The target is UPF0102 protein GX429_07605, from Bacteroidota.

Target sequence: MSAHNDIGNEGEERAQAFLREKGYKIRHTNWRTQKFELDIVAEKDGLLIVVEVKTRSTETFEHPKDAVTPKKIRKIVQATQEYILQNNWQGETRFDIISVIPSGQTFNIEHIEDAFLPPIN

Starting binder, a nanobody numbered sequentially along its chain: QVQLQESGGGLVQAGGSLRLSCAASGQIDSSYVMGWFRQAPGKEREFVALILAFVDFTYYADSVQGRFTISRDNAETTVYLQMNSLKPEDTAVYYCAARRGFVSKDPNRYDYWGQGTQVTVSS

Predicted complex (target, then binder):
């Protein structure tokens, strides 16, 4: 068990709680295809929201990775197509980022709605 | 405005092959989902295959998986359906369809349709 895994798991749990408090309905967490994983798949107001969770650790001397890389974006979008087909989603889709940043004994959460371009519009 | 025209249908013996083409014109690009559907007499239009070139994504109905291949020529905005190992149950009118947005197997979600091309597979 590593401190990095513990911080990441707590970060994802905090992101889920944050979304529920804001009226999102969590559909799946850590949803996997053959090569891809979606952190959180939620819905709100007829919209499917695919959320990438970024957790920063105070135990590293490097900043967490910058914004989601183009390669990661393509993987997320590709996995989302699979999700839509397997779950018969019929509505629109949005991609969000939640950053979970430790601050003393608590966490600061930044929620960036519509964080990267959908492939349409 | 997108306009689609299918070609390449015909009569073929079981076990044979055909390649269907769908020429797309108008304001269409790699971000459109392109799909093939088919309709046999007295049956509902059913999903066959789709492609979303932007993310190199293809998907097939179980009944055609391994026999059919969908592909796209981005330079010409043409979508192809290579149909191998054809069976009498593949007999149908095949339609090309397009939509803006994310992938869908539901024909009611597609906004643009071709006129259809007949494929007949004899025993």
């Amino acid at each position: 068990m590593s401190a990095h895994n513990d911080i990441g798991n707590e970060g994802e749990e905090r992101a889920q709680a944050f979304l529920r408090e804001k009226g999102y309905k969590i559909r799946h967490t850590n949803w996997r295809t053959q090569k891809f994983e979606l952190d959180i798949v939620a819905e709100k107001d007829g919209l499917l929201i695919v959320v990438e969770v970024k957790t920063r650790s105070t135990e590293t001397f490097e900043h967490p990775k910058d914004a989601v890389t183009p390669k990661k974006i393509r993987k997320i979008v590709q996995a989302t197509q699979e999700y839509i087909l397997q779950n018969n989603w019929q509505g629109e889709t949005r991609f969000d980022i939640i950053s979970v940043i430790p601050s003393g004994q608590t966490f600061n959460i930044e929620h960036i709605e519509d964080a990267f371009l959908p492939p349409i519009n | 405005q997108v306009q689609l025209q299918e070609s390449g249908g015909g009569l073929v013996q079981a076990g044979g092959s055909l390649r269907l083409s769908c020429a797309a014109s108008g304001q269409i690009d790699s971000s459109y989902v392109m799909g093939w559907f088919r309709q046999a007499p007295g049956k509902e239009r059913e999903f066959v295959a789709l492609i979303l070139a932007f993310v190199d994504f293809t998907y097939y109905a179980d009944s055609v998986q391994g026999r059919f291949t969908i592909s796209r020529d981005n330079a010409e905005t043409t979508v192809y359906l290579q149909m191998n190992s054809l069976k009498p149950e593949d007999t149908a009118v095949y339609y090309c369809a397009a939509r803006r947005g994310f992938v869908s197997k539901d024909p009611n979600r597609y906004d643009y349709w071709g006129q259809g091309t007949q494929v007949t597979v004899s025993s």

Everything here, structures and outcomes alike, comes from computation; none of these binders has been made or tested, so every effect on binding is a prediction.

Trial 1 makes V55T+S104T+K105R. Predicted affinity is much lower, and the template stays as it was. V55, in CDR2, packs against the target's V77 while its backbone hydrogen-bonds to Q78. In CDR3, K105 lies on L85 and S104 only grazes L85 and Q90. The triple mutant has no reliable modelled pose, so its new contacts cannot be read. One possible factor is that threonine is more polar than valine beside V77, but the three changes cannot be separated.

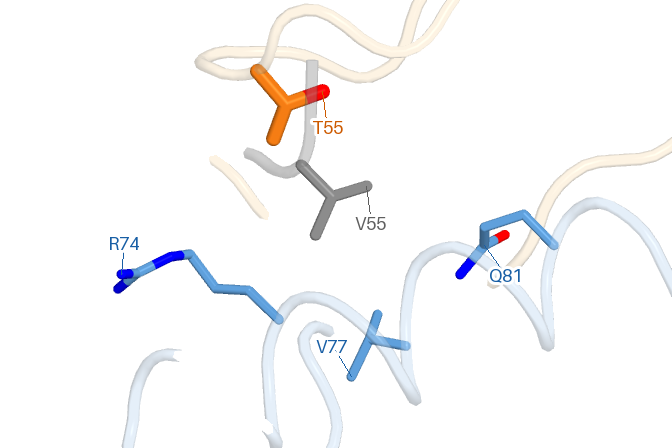
V55T beside target residues R74, V77 and Q81, with the old side chain in gray, the new one in orange and the target in blue. The close-ups each come from a single predicted structure, whose polar contacts are dashed; the text goes by what most predictions agree on, which may be fewer bonds.

Trial 2 tests F54W+F57S+V103Y. Predicted affinity is much lower, and the mutations are dropped. All three positions offer nonpolar side chains: in CDR2, F54 sits against P119 and F57 against Q81, E82 and L85, while V103 in CDR3 covers Q81, I84 and L85 and adds a backbone hydrogen bond to Q81. The mutant's placement on the target is uncertain. Serine is small and polar, so it probably cannot replace the broad contact of F57, though the other two changes may matter as much.

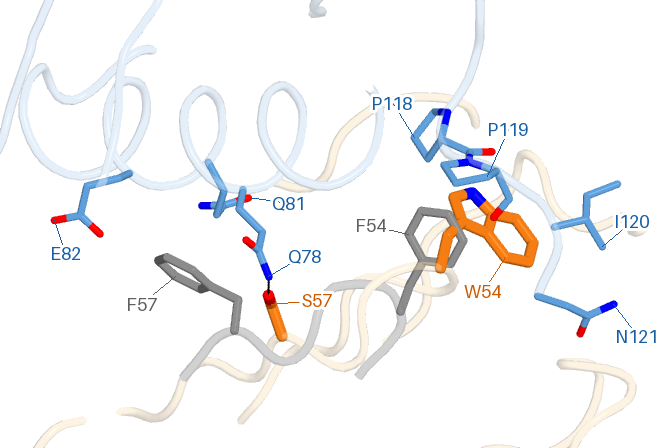
F54W and F57S near target residues Q78, Q81, E82, P118, P119, I120 and N121.

Trial 3 combines Y59W+R100N+S104T. Predicted affinity is again much lower, and the template is kept. Y59, at the far end of CDR2, rests on the target's L85; R100 and S104, both in CDR3, make only marginal contacts, with I120 and with L85 and Q90. No dependable pose emerges for the mutant. Tryptophan is bulkier than tyrosine and may fit poorly against L85, but the contacts do not show which mutation does the damage.

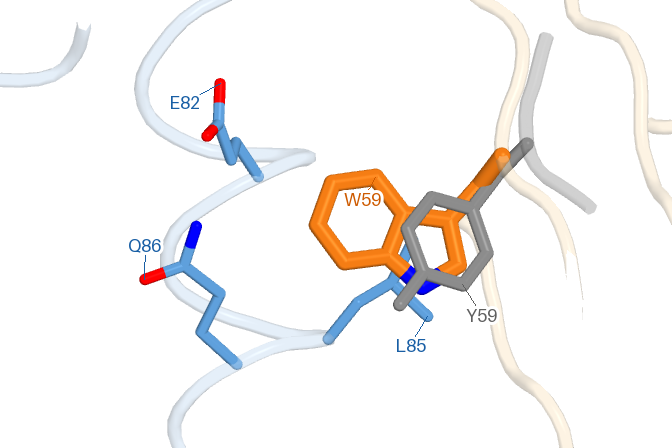
Y59W near target residues E82, L85 and Q86.

Trial 4 brings in L52Q+F54S+F102P. Predicted affinity is higher, and all three mutations enter the template. In CDR2, L52 packs on Q81, whereas Q52 hydrogen-bonds to it. F54 gives up its packing on P119 for the light touch of S54. In CDR3, F102 leaves Q81, I84, T93 and F95, and P102 merely brushes G91. Elsewhere, the backbone of D56 gains a hydrogen bond to Q78 while that of V103 loses one to Q81. Pairing an amide with an amide at Q81 plausibly helps, but the gain belongs to the set.

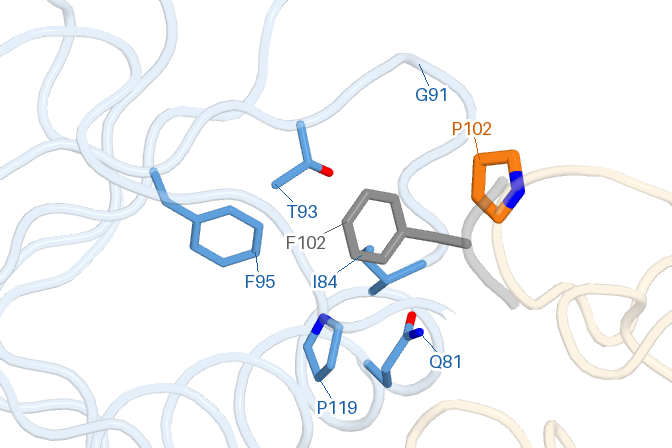
F102P near target residues Q81, I84, G91, T93, F95 and P119.

Trial 5 tries L50V+V103H+S104P. Predicted affinity is much lower, so nothing is carried forward. L50, in CDR2, packs on L85, and V103 lies over Q81, I84 and L85; S104 adds little. The model cannot place the mutant with confidence. Histidine is more polar than valine and so probably suits I84 and L85 less well, while valine at position 50 offers less nonpolar surface than leucine. The two effects cannot be told apart.

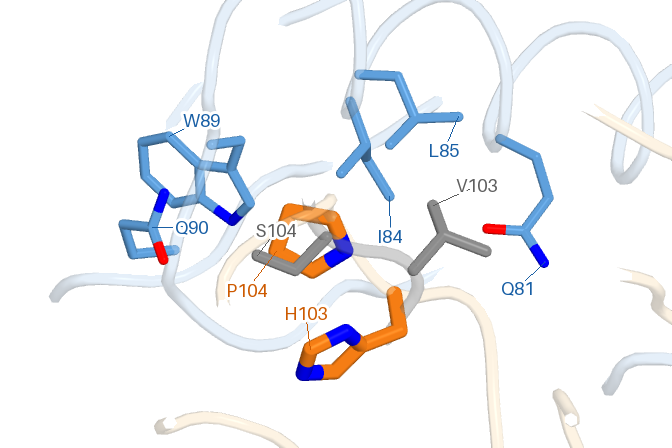
V103H and S104P near target residues Q81, I84, L85, W89 and Q90.

Trial 6 changes I28T+Q52I+P102F. Predicted affinity is lower, though not drastically, and the template is unchanged. Position 28, in CDR1, has no steady target contact with either residue. I52 packs on Q81 but cannot hydrogen-bond to it through its side chain, as Q52 does. F102 regains the packing on Q81, I84, T93 and F95, and the V103 backbone bond to Q81 returns, yet L50 loses L85. More contact at position 102 therefore does not ensure a better prediction; the lost polar bond at position 52 may be part of the reason.

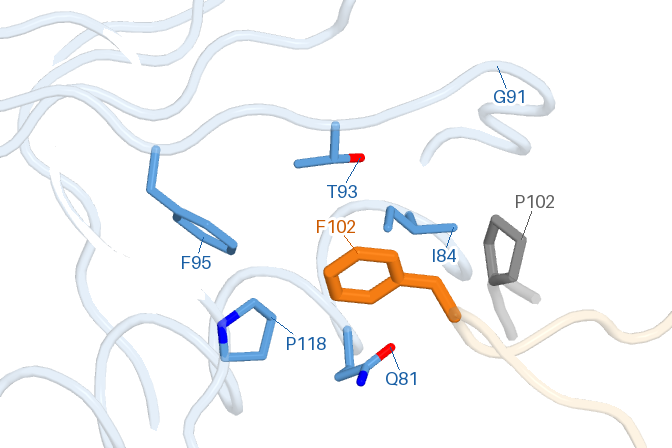
P102F near target residues Q81, I84, G91, T93, F95 and P118.

Trial 7 introduces S30N+L50R+S104Y. Predicted affinity is much lower, and the template stands. S30, in CDR1, and S104 sit at the margins, near N121 and near L85 and Q90, while L50 makes firm contact with L85. The mutant's pose is not trustworthy. A charged arginine is a poor chemical match for a leucine, which may explain part of the drop, but the large tyrosine at position 104 is also a suspect.

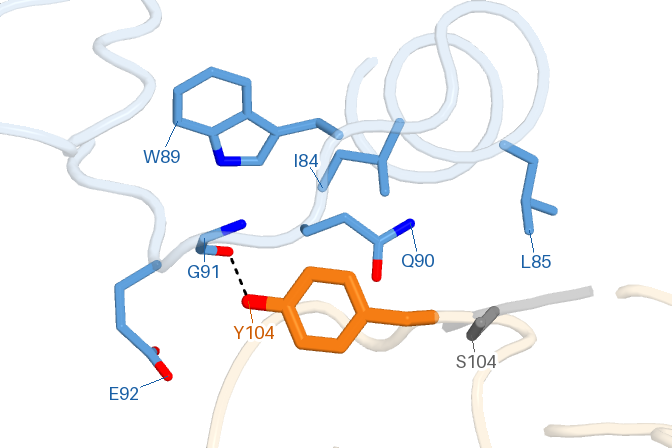
S104Y near target residues I84, L85, W89, Q90, G91 and E92.

Trial 8 alters S30A+D56F+F57M+S104K. Predicted affinity is much lower, and the mutations are discarded. D56 contacts Q78 through its backbone, and its neighbor F57 now spans Q78, Q81, E82 and L85. S30 and S104 contribute little. With no settled pose, the replacements have no readable contacts. Methionine keeps the nonpolar character of F57 but lacks its aromatic ring, a possible cost that the other three changes obscure.

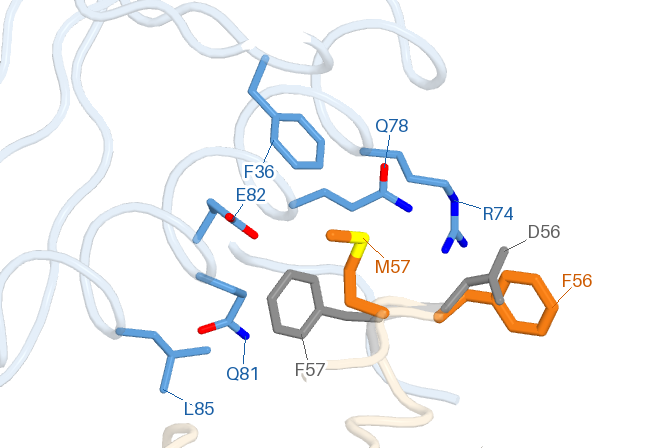
F57M and D56F near target residues F36, R74, Q78, Q81, E82 and L85.

Trial 9 applies V55T+S104T+K105R, the same trio as trial 1, to the template that now carries Q52, S54 and P102. Predicted affinity is much higher, and all three mutations are kept. T55 holds on to V77, P119 and the backbone bond to Q78, and adds packing and a hydrogen bond to Q81. R105 keeps its packing on L85 and its side-chain bond to that residue's backbone, and gains a hydrogen bond to N88. T104 touches no more than S104 did, while P102 now packs on N121. The added polar bonds probably contribute, and the contrast with trial 1 shows that their value depends on the surrounding residues.

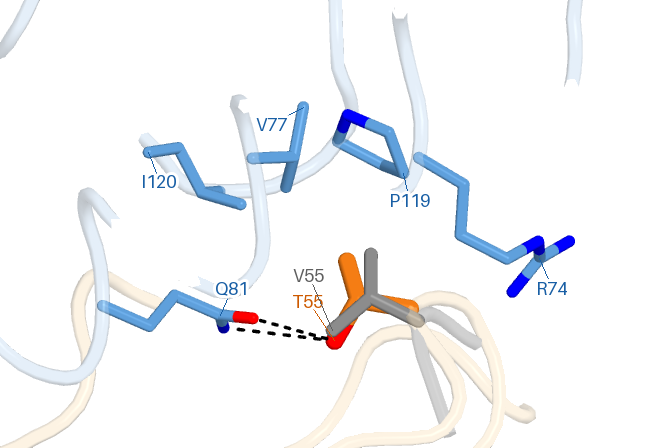
V55T near target residues R74, V77, Q81, P119 and I120.

Trial 10 makes L50R+T55V+P102A. Predicted affinity is much lower, and the template remains. These positions supply L50's packing on L85, T55's contacts with V77, Q78, Q81 and P119, and P102's packing on N121. The mutant adopts no pose the model is sure of. Valine cannot form the side-chain hydrogen bond that threonine makes to Q81, and arginine again sets a charge against L85; either could contribute.

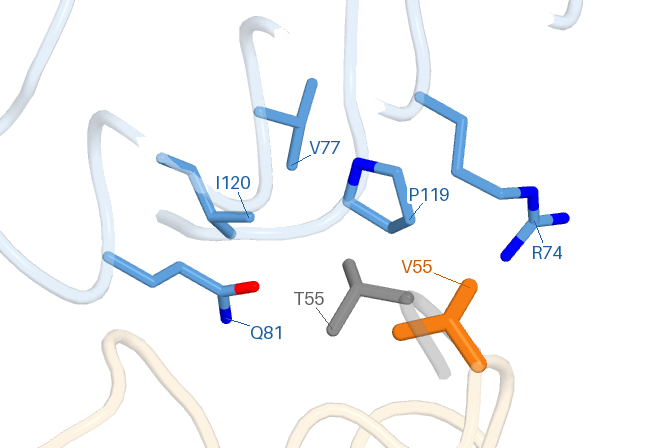
T55V near target residues R74, V77, Q81, P119 and I120.

Trial 11 tests Y59L+T104N+R109K. Predicted affinity is much lower, and none of the mutations is retained. Y59 packs on E82 and L85, and R109, late in CDR3, packs on Q90 and hydrogen-bonds to it; T104 is peripheral. The mutant cannot be positioned reliably. Leucine can still offer nonpolar surface but has neither the ring nor the hydroxyl of tyrosine, which may weaken the contact with E82 and L85.

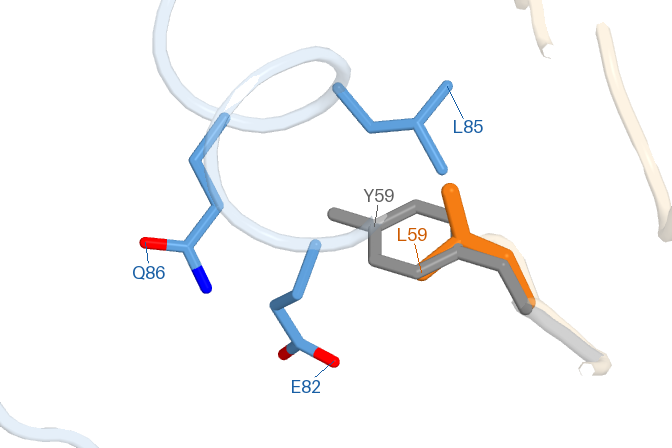
Y59L near target residues E82, L85 and Q86.

Trial 12 combines G101Y+R105K+R109L. Predicted affinity is much lower, and the template is unchanged. This time the pose is readable. Y101 gains packing on Q81, P118 and I120, where G101 had only grazed I120 and N121. K105 keeps both contacts with L85 but loses N88, and L109 barely meets Q90. Q52's bond to Q81, T55's packing on Q81 and P102's packing on N121 also disappear. Leucine cannot hydrogen-bond through its side chain, so the loss at Q90 is a likely part of the cost.

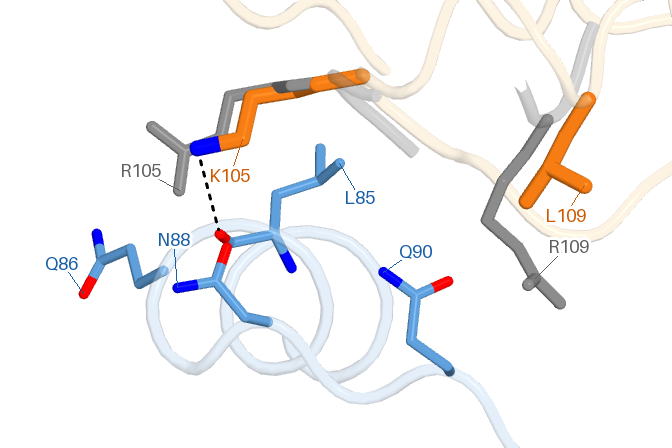
R105K and R109L near target residues L85, Q86, N88 and Q90.

Trial 13 brings L50I+S54N+T55V+P102D. Predicted affinity is much lower, and the mutations go no further. I50 still packs on L85, and N54 gains a backbone bond to N121. V55 keeps V77 and the backbone bond to Q78 but loses Q81 and P119. D102 exchanges its packing on N121 for faint contacts with Q81, G91 and T93, and R105 loses its bond to N88. The missing polar bond from position 55 to Q81 fits the decline, without proving its cause.

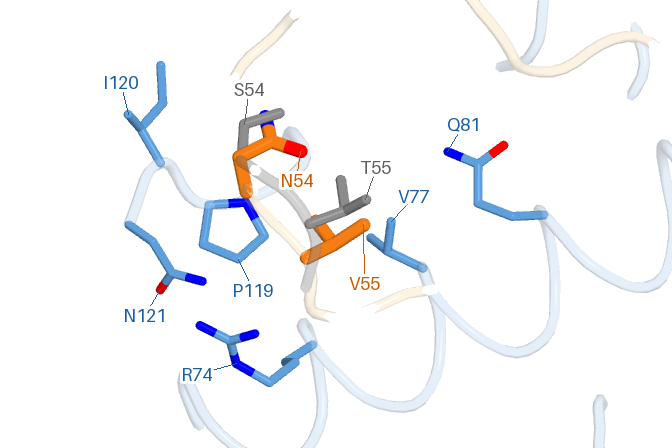
T55V and S54N near target residues R74, V77, Q81, P119, I120 and N121.

Trial 14 replaces Q52L+S54V+R105M+R109N. Predicted affinity is much lower, and the template holds. Q52 hydrogen-bonds to Q81 and to the backbone of P119; R105 reaches L85 and N88; R109 engages Q90; S54 only skims P119. The mutant lacks a credible pose. Leucine and methionine cannot replace the side-chain hydrogen bonds of Q52 and R105, a plausible reason for the fall.

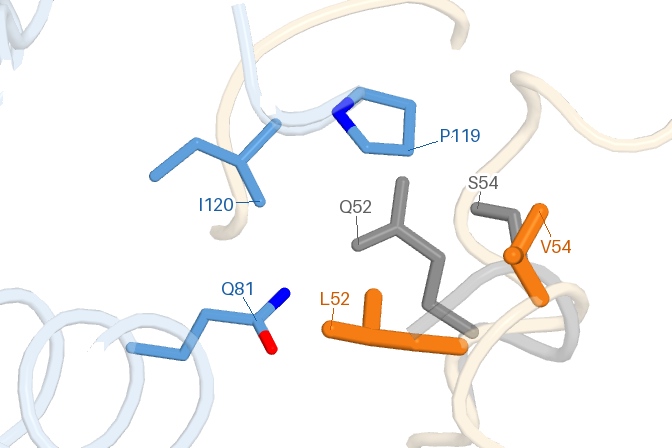
Q52L and S54V near target residues Q81, P119 and I120.

Trial 15 makes V33I+A53E+S54A+R100K. Predicted affinity is higher, and all four mutations join the template. Positions 33, in CDR1, 53 and 100 have no steady target contact before or after, and A54 touches P119 as lightly as S54 did. The only listed shift is a loss, T55's packing on P119. The contacts therefore do not explain the gain.

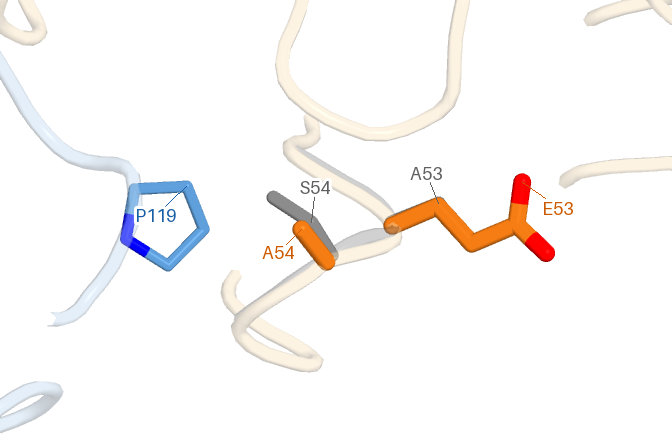
S54A and A53E near target residue P119.

Trial 16 tries L50I+D56G+F57P. Predicted affinity is much lower, and the template is kept. L50 packs on L85, D56 bonds to Q78 through its backbone, and F57 covers Q78, Q81, E82 and L85. No firm pose is found for the mutant. Proline lacks the aromatic ring of phenylalanine, so it probably fills this contact less well, though all three changes touch working positions.

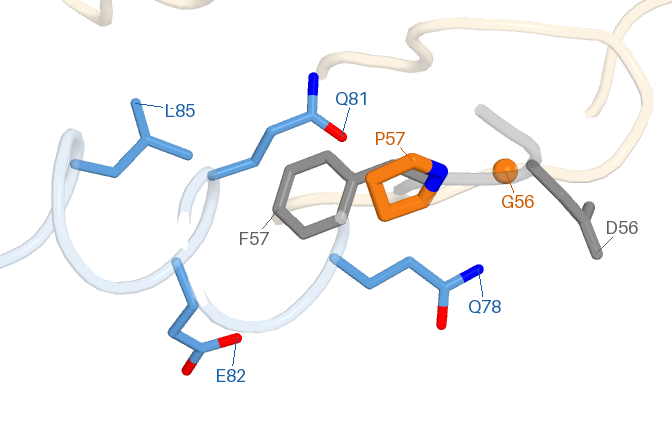
F57P and D56G near target residues Q78, Q81, E82 and L85.

Trial 17 introduces A54V+Y59Q+G101L+V103P. Predicted affinity is much lower, and the mutations are rejected. Y59 packs on E82 and L85, and V103 on Q81, I84 and L85; A54 and G101 make only slight contacts, with P119 and with I120 and N121. The mutant's pose is unresolved. Glutamine has no aromatic ring to replace that of Y59, one possible weakness among four.

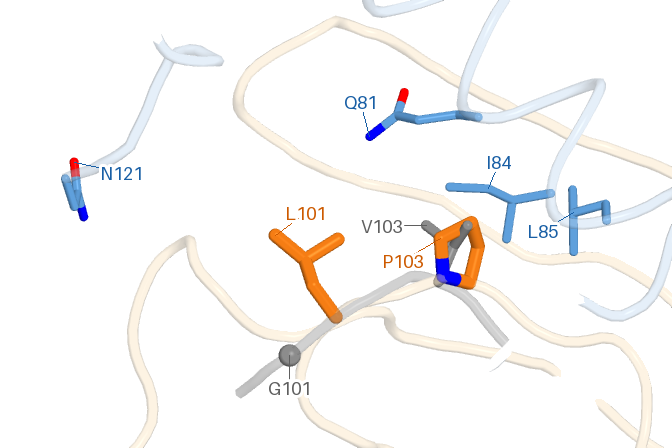
V103P and G101L near target residues Q81, I84, L85 and N121.

The best design overall is the template set in trial 15, with predicted affinity much higher than the starting binder's.

Final binder: QVQLQESGGGLVQAGGSLRLSCAASGQIDSSYIMGWFRQAPGKEREFVALIQEATDFTYYADSVQGRFTISRDNAETTVYLQMNSLKPEDTAVYYCAARKGPVTRDPNRYDYWGQGTQVTVSS

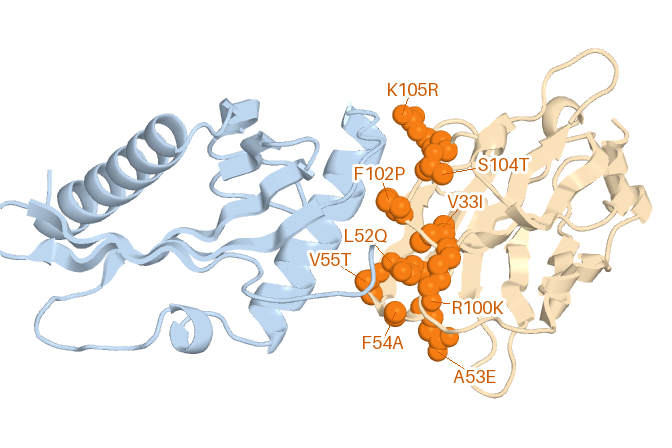
The whole final complex, with the target in pale blue, the binder in pale orange and the side chains that differ from the start as orange spheres.

This target presents a helix face where I84 and L85 lie among polar residues such as Q78, Q81 and E82, with N88 and Q90 in the loop beyond and P119 to N121 in another. The predictions favor a binder that matches both characters. For the nonpolar part, L50, F57, Y59 and V103 carry the packing. Every replacement tried at these four positions accompanies a lower prediction, including the conservative L50I and L50V, though always alongside other mutations.

For the polar part, Q52 and T55 meet Q81, R105 meets L85's backbone and N88, and R109 meets Q90. Side chains that can hydrogen-bond are favored here, but they depend on context: T55 and R105 arrive with a large loss in the original background and a large gain once Q52, S54 and P102 are present. D56 contributes through its backbone, and both substitutions tried there coincide with losses.

Near P119, the small S54 and A54 appear in the improved designs, while W54, N54 and V54 appear only in weaker ones. P102 is likewise favored over phenylalanine, alanine and aspartate, even though F102 makes more contacts. What to avoid, then, is charge against L85, loss of the aromatic side chains at positions 57 and 59, loss of hydrogen-bonding side chains near Q81 and Q90, and bulk at position 54. Because the mutations were always tested in groups, these are preferences to test singly, not settled rules.